# Nanobody contacts on a bacterial DUF3862 domain-containing protein

This site on a bacterial DUF3862 domain-containing protein mixes hydrophobic side chains with acidic and basic ones across a set of strands and loops. A binder has to cover the greasy parts without burying charges that lack a partner.

Target: MKHILLGGLIALLLTGCGKLNRENYDKLKMGISYAEASSILGKAERCDDALGTTSCIWGDEGKNIKIRFIADKATFFSSEGIN

Starting nanobody (VHH): EVQLVESGGGVVQPGGSLRLSCAASGFTFSDYYMYWYRQAAGIERELIASILPGGDTVYVDSVKGRFTISRDNSENTMYLQMNSLRAEDTGLYYCARDRGPPGELNFFNSGGWGYWGQGTLVTVSS

Computed backbone of the complex, before any changes:
């Protein structure tokens, strides 16, 4: 259930630890869009646009998945703390 | 140390073609994502295309179908073949490499890319 319609709790549940796992990480493929990645991982915790690229992180410093998109196509993946 | 040197710019008519080169040295070229950018007067640098270590390519919509990025790892050189040139393609064209080693990209791009060439000028005169 959504828990903060005003912004706080929804982020924790939607981006939550349950989606940052090996099964979901293995679904990510080169060339997928942000929308496709979001359908698997939920909303990214942070995305920065710079120089025509978009760099997004799900999770936090100790457990995360990072994807870089160029023209809305994933071109780089990394993970930390994922089982 | 790391150097990127663009060449091949010039003056062409609308509808013309140019081939740009980016000669790379000082790093293991084949391991890096490489990028082409352009900058028209008074605006920010625009990403045009990228080529991945494995040879996969990405283009922005404004050049897709007209420009082709390629690389020759034996010559440490990236290319941009530009066809069907238009006035809006006029600008200074740069090649760029990611700041960090392969797989350890500067993820949030704070400070931009680490390495750029000097640029080569393309003028499409009407």
């Amino acid at each position: 259930m959504k828990h903060i319609l005003l912004g706080g709790l929804i982020a924790l549940l939607l981006t939550g630890c349950g989606k940052l796992n090996r099964e979901n990480y293995d679904k990510l493929k080169m060339g997928i869009s942000y929308a496709e990645a979001s359908s698997i991982l939920g909303k990214a915790e942070r995305c920065d646009d710079a120089l025509g690229t978009t760099s997004c992180i799900w999770g936090d410093e100790g457990k995360n998945i990072k994807i870089r998109f160029i023209a809305d196509k994933a071109t780089f993946f990394s993970s930390e703390g994922i089982n | 140390e790391v150097q990127l040197v663009e060449s091949g710019g010039g003056v062409v008519q609308p509808g013309g073609s140019l081939r740009l080169s980016c000669a790379a040295s000082g790093f293991t070229f084949s391991d890096y994502y490489m990028y082409w950018y352009r900058q028209a007067a008074g605006i920010e640098r625009e990403l045009i295309a990228s080529i991945l270590p494995g040879g996969d390519t990405v283009y922005v919509d404004s050049v897709k179908g007209r420009f082709t990025i390629s690389r020759d790892n034996s010559e440490n050189t990236m290319y941009l073949q530009m066809n069907s040139l238009r006035a809006e393609d006029t600008g200074l064209y740069y090649c760029a490499r990611d700041r960090g080693p392969p797989g350890e990209l500067n993820f949030f791009n704070s400070g931009g890319w680490g390495y750029w060439g000097q640029g080569t000028l393309v003028t499409v005169s009407s």

Residues are numbered sequentially along each chain. All structures and effects on binding are computed, not measured. Every mutation is in the binder, and each mutant is made from and compared with the template, the best design so far.

## CDR2 and CDR3 across the target strands

L52N/N106L changes a CDR2 leucine that lies against target M30 and T75, and a CDR3 asparagine whose backbone hydrogen-bonds to target R68. In a word, the prediction is worse. The mutant has no reliable modelled pose, so its contacts cannot explain the loss.

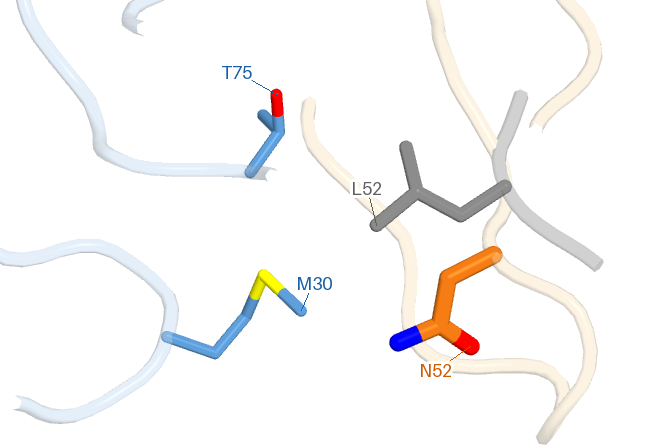
L52N near target M30 and T75, with the old side chain gray, the new one orange and target residues blue. The close-ups each come from a single predicted structure, whose polar contacts are dashed; only those that persist from model to model count as bonds in the text.

L52N changes only the leucine facing target M30 and T75. Taken alone, this mutant is predicted to bind less tightly than the template. The pose is again uncertain, but a polar amide probably substitutes poorly for leucine's nonpolar contact.

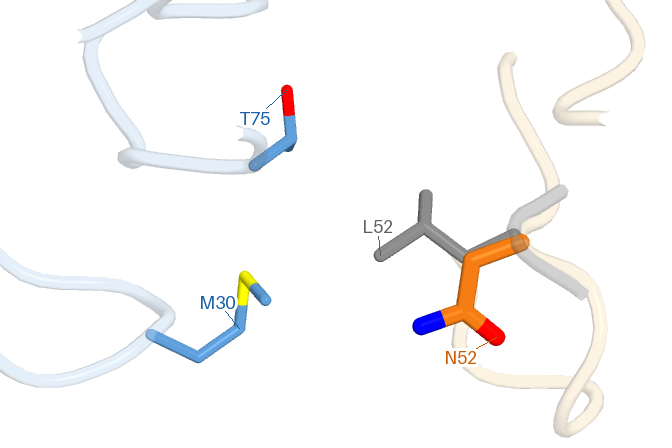
L52N laid onto the template's pose, with target M30 and T75.

D98A/F108T removes a salt bridge to target R68 and a ring resting on target R46, D48, S55 and I57. Next to the template, this mutant is predicted to bind far worse. No dependable pose emerges, and either loss could be responsible.

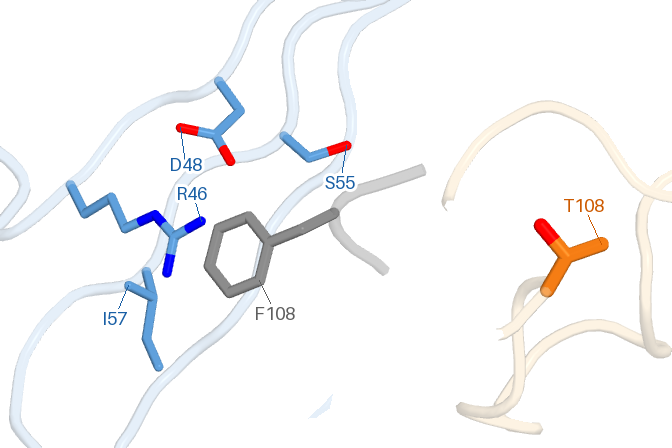
F108T laid onto the template's pose, with target R46, D48, S55 and I57.

D98E lengthens the acid paired with target R68 by one methylene. The computed effect on binding is favorable, and D98E enters the template. The salt bridge persists, perhaps with better geometry from the longer reach.

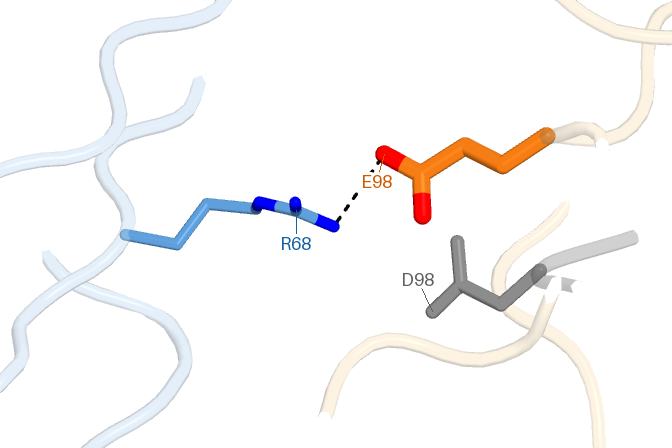
D98E beside target R68.

## Around target L51, I70 and T75

G114L adds a side chain at a CDR3 position with no consistent target contact. Given this mutation, binding is expected to fall short of the template's. L114 reaches target L51, but binder Y33 and S50 lose target I70, and binder F107 loses target I67. These losses may outweigh the new contacts.

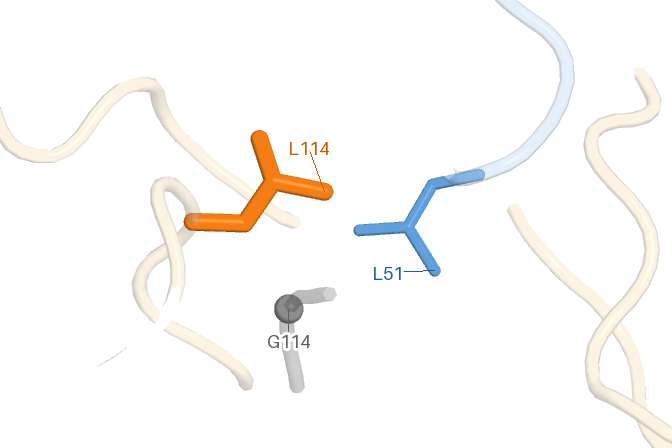
G114L beside target L51.

Y35W enlarges a CDR1 ring that sits on target I70. The one-word forecast is worse. W35 meets target T53 instead, and binder Y33 and S50 also leave I70, suggesting that the indole is too bulky for this cluster.

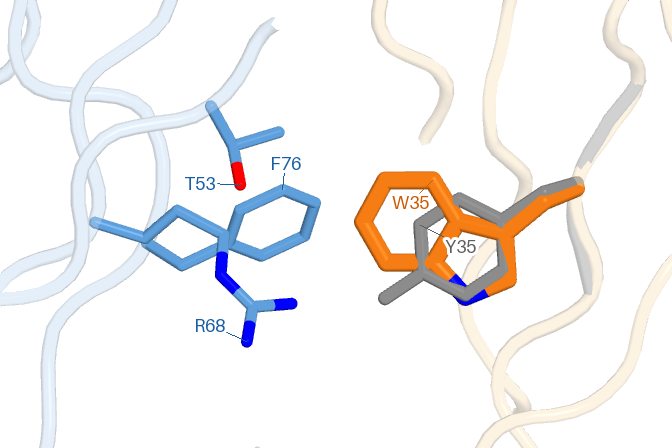
Y35W with target T53, R68 and F76, the old binder laid onto the new pose.

L52H puts an imidazole in place of the leucine against target M30 and T75. On its own, it is predicted to bind far less tightly than the template. No trustworthy pose is available, but histidine and asparagine together point to a preference for a nonpolar side chain here.

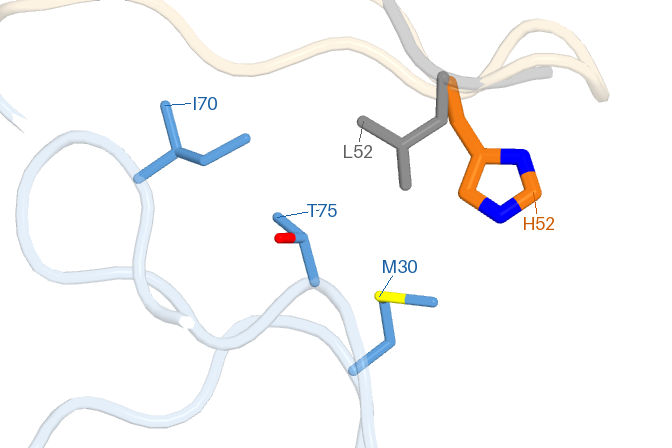
L52H laid onto the template's pose, with target M30, I70 and T75.

## CDR3 from target F76 to R46

P102L/S110R replaces a proline touching target F76 and a serine with no stable partner. Compared with the template, the modelled binding is better, and both mutations are kept. L102 contacts target R68 as well as F76, while R110 sits near the like charge of target R46. Wider nonpolar contact may be the benefit, though neither mutation is tested alone.

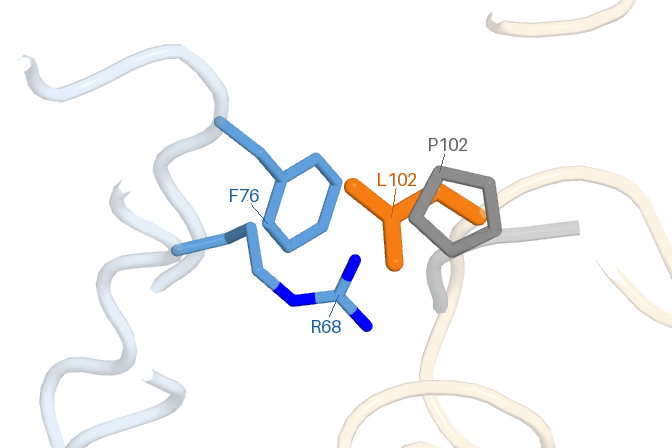
P102L with target R68 and F76.

Y33S/F107W alters two aromatics. Y33 touches target I70 and hydrogen-bonds to the T75 backbone; F107 lies on target S55, C56, K66, I67, R68 and F76, with backbone hydrogen bonds to S55 and R68. The computed verdict on binding is strongly unfavorable. The pose shifts, S33 only grazes target T75, and binder L102 loses target R68 and F76. W107 keeps most of its neighbors and bonds to the target C56 backbone. Either the missing tyrosine or the larger ring could move the binder.

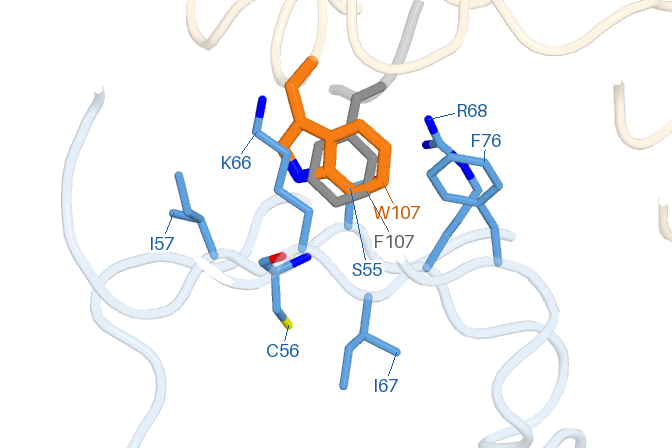
F107W among target S55, C56, I57, K66, I67, R68 and F76.

N106I/N109D/G112D/G114L changes loosely engaged CDR3 positions. N106 brushes target R68, N109 brushes A50, T53 and R68, G112 brushes L51, and G114 has no regular partner. With these mutations, binding is expected to surpass the template's, and all four carry forward.

D109 forms a salt bridge with target R46, the I106 backbone bonds to target R68, and binder R110 now bonds to the target D48 backbone. D112 makes no lasting contact, and L114, unfavorable alone earlier, only skims target L51. Better charge pairing plausibly helps seat the loop, but this mutant cannot apportion credit.

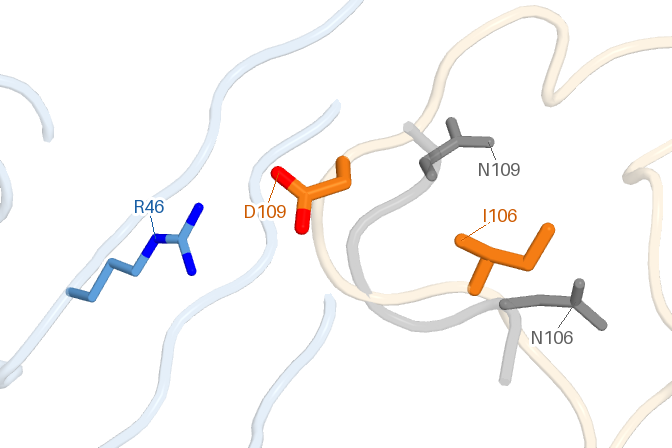
N109D and N106I with target R46, the old binder laid onto the new pose.

## The aromatic contacts of CDR1 and CDR3

F108R puts a cation in place of the ring covering target R46, D48, S55, C56 and I57. Put briefly, the prediction is far worse. R108 hardly reaches D48, and neighboring binder F107 loses its backbone bond to target S55. A flexible, charged chain probably cannot reproduce the ring's broad packing.

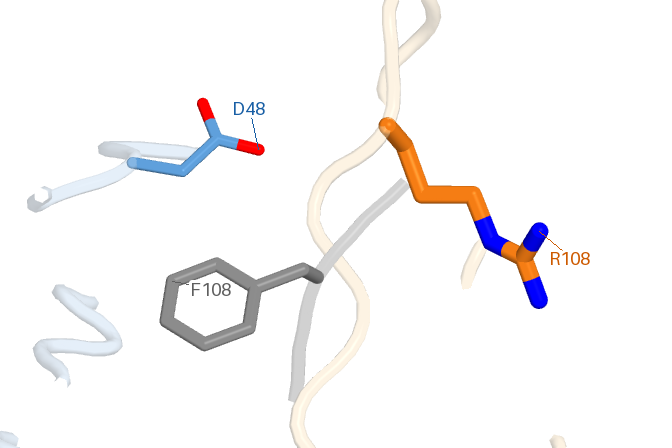
F108R with target D48, the old binder laid onto the new pose.

Y33F/F108D removes the hydroxyl from the tyrosine at target I70 and T75 and swaps the same CDR3 ring for an acid. As a pair, these are predicted to bind far less tightly than the template. F33 loses the hydrogen bond but touches target I70, T75 and F76, whereas D108 finds no stable contact. Position 108 is the likelier cause in light of F108R, though Y33F may contribute.

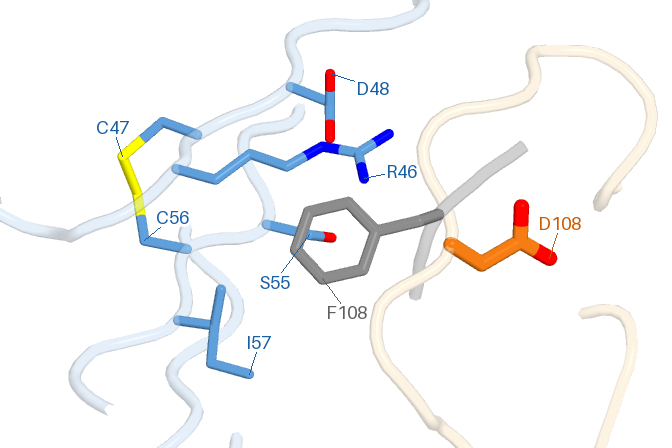
F108D with target R46, C47, D48, S55, C56 and I57.

Y33I/Y35F/I106R/F107N changes both tyrosines on target I70, the residue bonded to target R68, and the ring spanning target S55, K66, I67, R68 and F76. Against the template, predicted binding is far worse. I33 and F35 still reach I70, but R106 and N107 disengage and the binder shifts. Losing the F107 ring is a plausible cause, although it is not isolated.

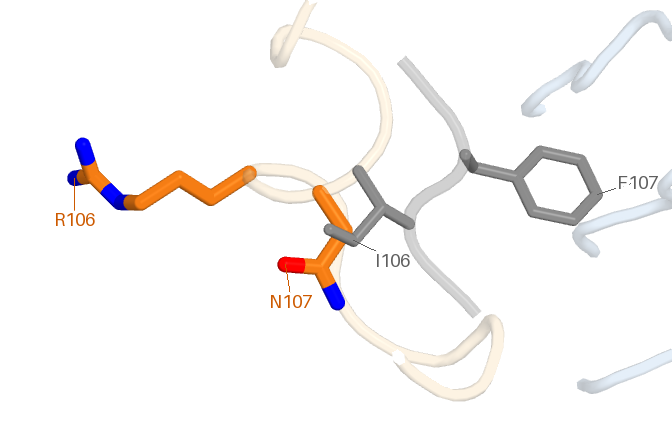
F107N and I106R, with the old binder laid onto the new pose.

Y35Q/L52S/Y59L/G103V replaces Y35 on target I70 and L52 on target T75, along with Y59 and G103, which lightly touch target A71 and F76 respectively. The computed call on binding is strongly unfavorable. The new residues make only glancing contacts in a shifted pose, and binder Y33 and Y37 lose their hydrogen bonds to the target backbone. Polar groups at 35 and 52 may undermine the nonpolar packing, consistent with the earlier changes at 52.

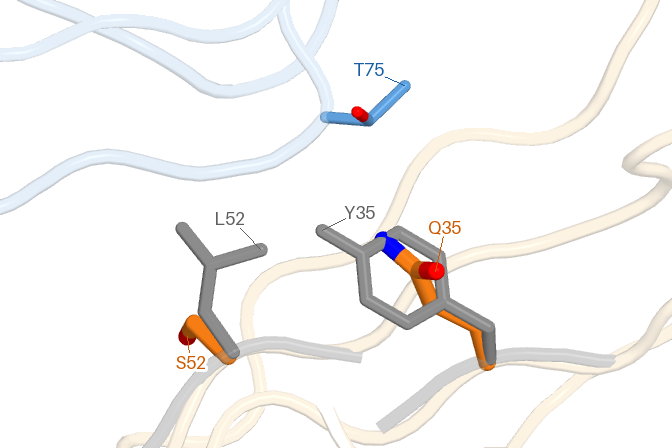
Y35Q and L52S with target T75, the old binder laid onto the new pose.

## CDR3 packing and charge pairs

L105I/F108I/R110H/L114Q alters the leucines at target F76 and L51, the ring over target S55 and I57, and R110. That arginine now forms a salt bridge with target D48, hydrogen-bonds to its backbone and to T53, and touches A50. Given these mutations, binding is expected to fall far short of the template's. I105 adds target K66 and I67, and Q114 still skims L51, but I108 moves to A50 and H110 loses its hold. The losses at 108 and 110 seem the likeliest causes.

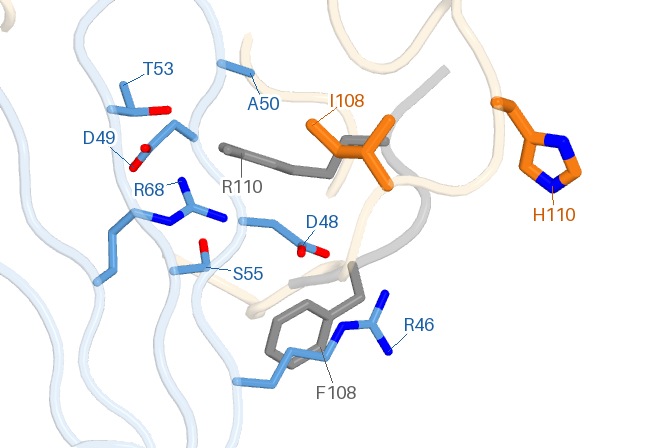
F108I and R110H with target R46, D48, D49, A50, T53, S55 and R68.

L102W enlarges the leucine resting on target F76. In short, the forecast is far worse. W102 scarcely meets F76, and binder I106 and F107 lose their backbone bonds to the target. The position accommodates proline and leucine, so the indole may be large enough to displace the loop.

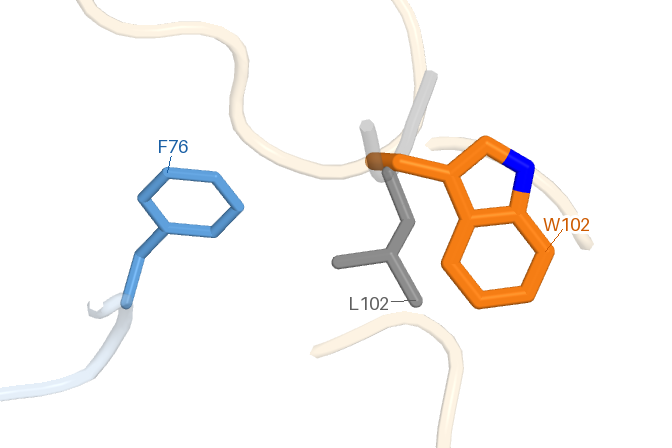
L102W beside target F76.

Y33H/Y59T/F108R/W113S replaces the aromatic residues at target I70 and T75, near A71, over S55 and I57, and against A50, L51 and T53, respectively. This combination is expected to bind far less tightly than the template. Its pose is too uncertain to interpret. F108R is very costly alone, so little can be concluded about the other mutations.

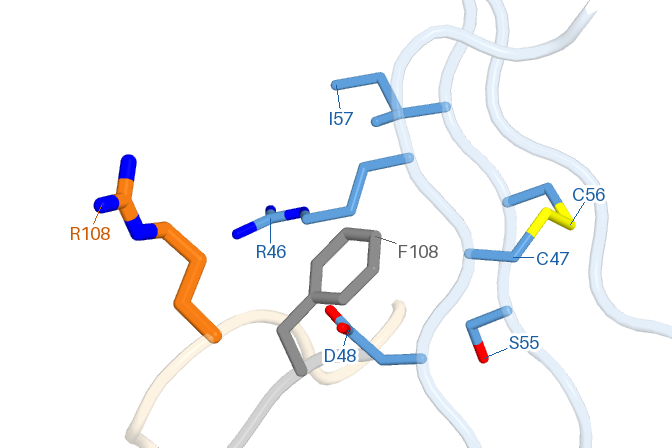
F108R with target R46, C47, D48, S55, C56 and I57.

D109N restores the original amide in place of the acid paired with target R46. Next to the template, it is predicted to bind far worse. N109 lies against target D49 and A50 instead, and binder I106 and F107 lose their backbone bonds. Because the two side chains are nearly the same size, the charge probably helps position CDR3 in this template.

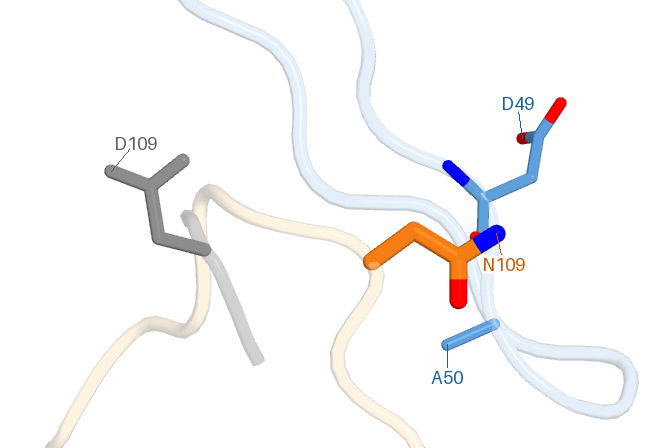
D109N with target D49 and A50, the old binder laid onto the new pose.

## The whole interface

The best design overall carries D98E/P102L/N106I/N109D/S110R/G112D/G114L, all in CDR3. It is predicted to bind far better than the starting nanobody, and its interface is modelled with confidence.

Final sequence: EVQLVESGGGVVQPGGSLRLSCAASGFTFSDYYMYWYRQAAGIERELIASILPGGDTVYVDSVKGRFTISRDNSENTMYLQMNSLRAEDTGLYYCARERGPLGELIFFDRGDWLYWGQGTLVTVSS

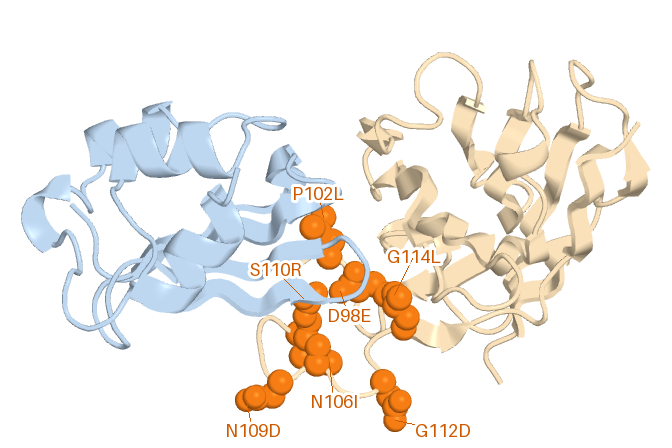
The final complex, with the target pale blue, the binder pale orange and side chains that differ from the start as orange spheres.

The predictions favor a CDR3 that lays aromatic rings across the target strands and pairs the surrounding charges. Binder F107 and F108 supply the rings, with direct evidence for F108, while the backbones of 106 and 107 bond to target R68 and S55. Glutamate at 98 suits target R68 and aspartate at 109 suits target R46, each supported by a single mutation. Arginine at 110, facing target D48, and leucine at 102, on target F76, are supported as a pair.

Elsewhere, the predictions favor keeping binder Y33 and Y35 on target I70 and a nonpolar L52 on target T75. Binder Y37, W113 and W116 cover target L51, although none is tested alone. The changes the predictions disfavor are polar residues at 52, tryptophan at 35 or 102, loss of the ring at 108, and neutralizing the acid at 109.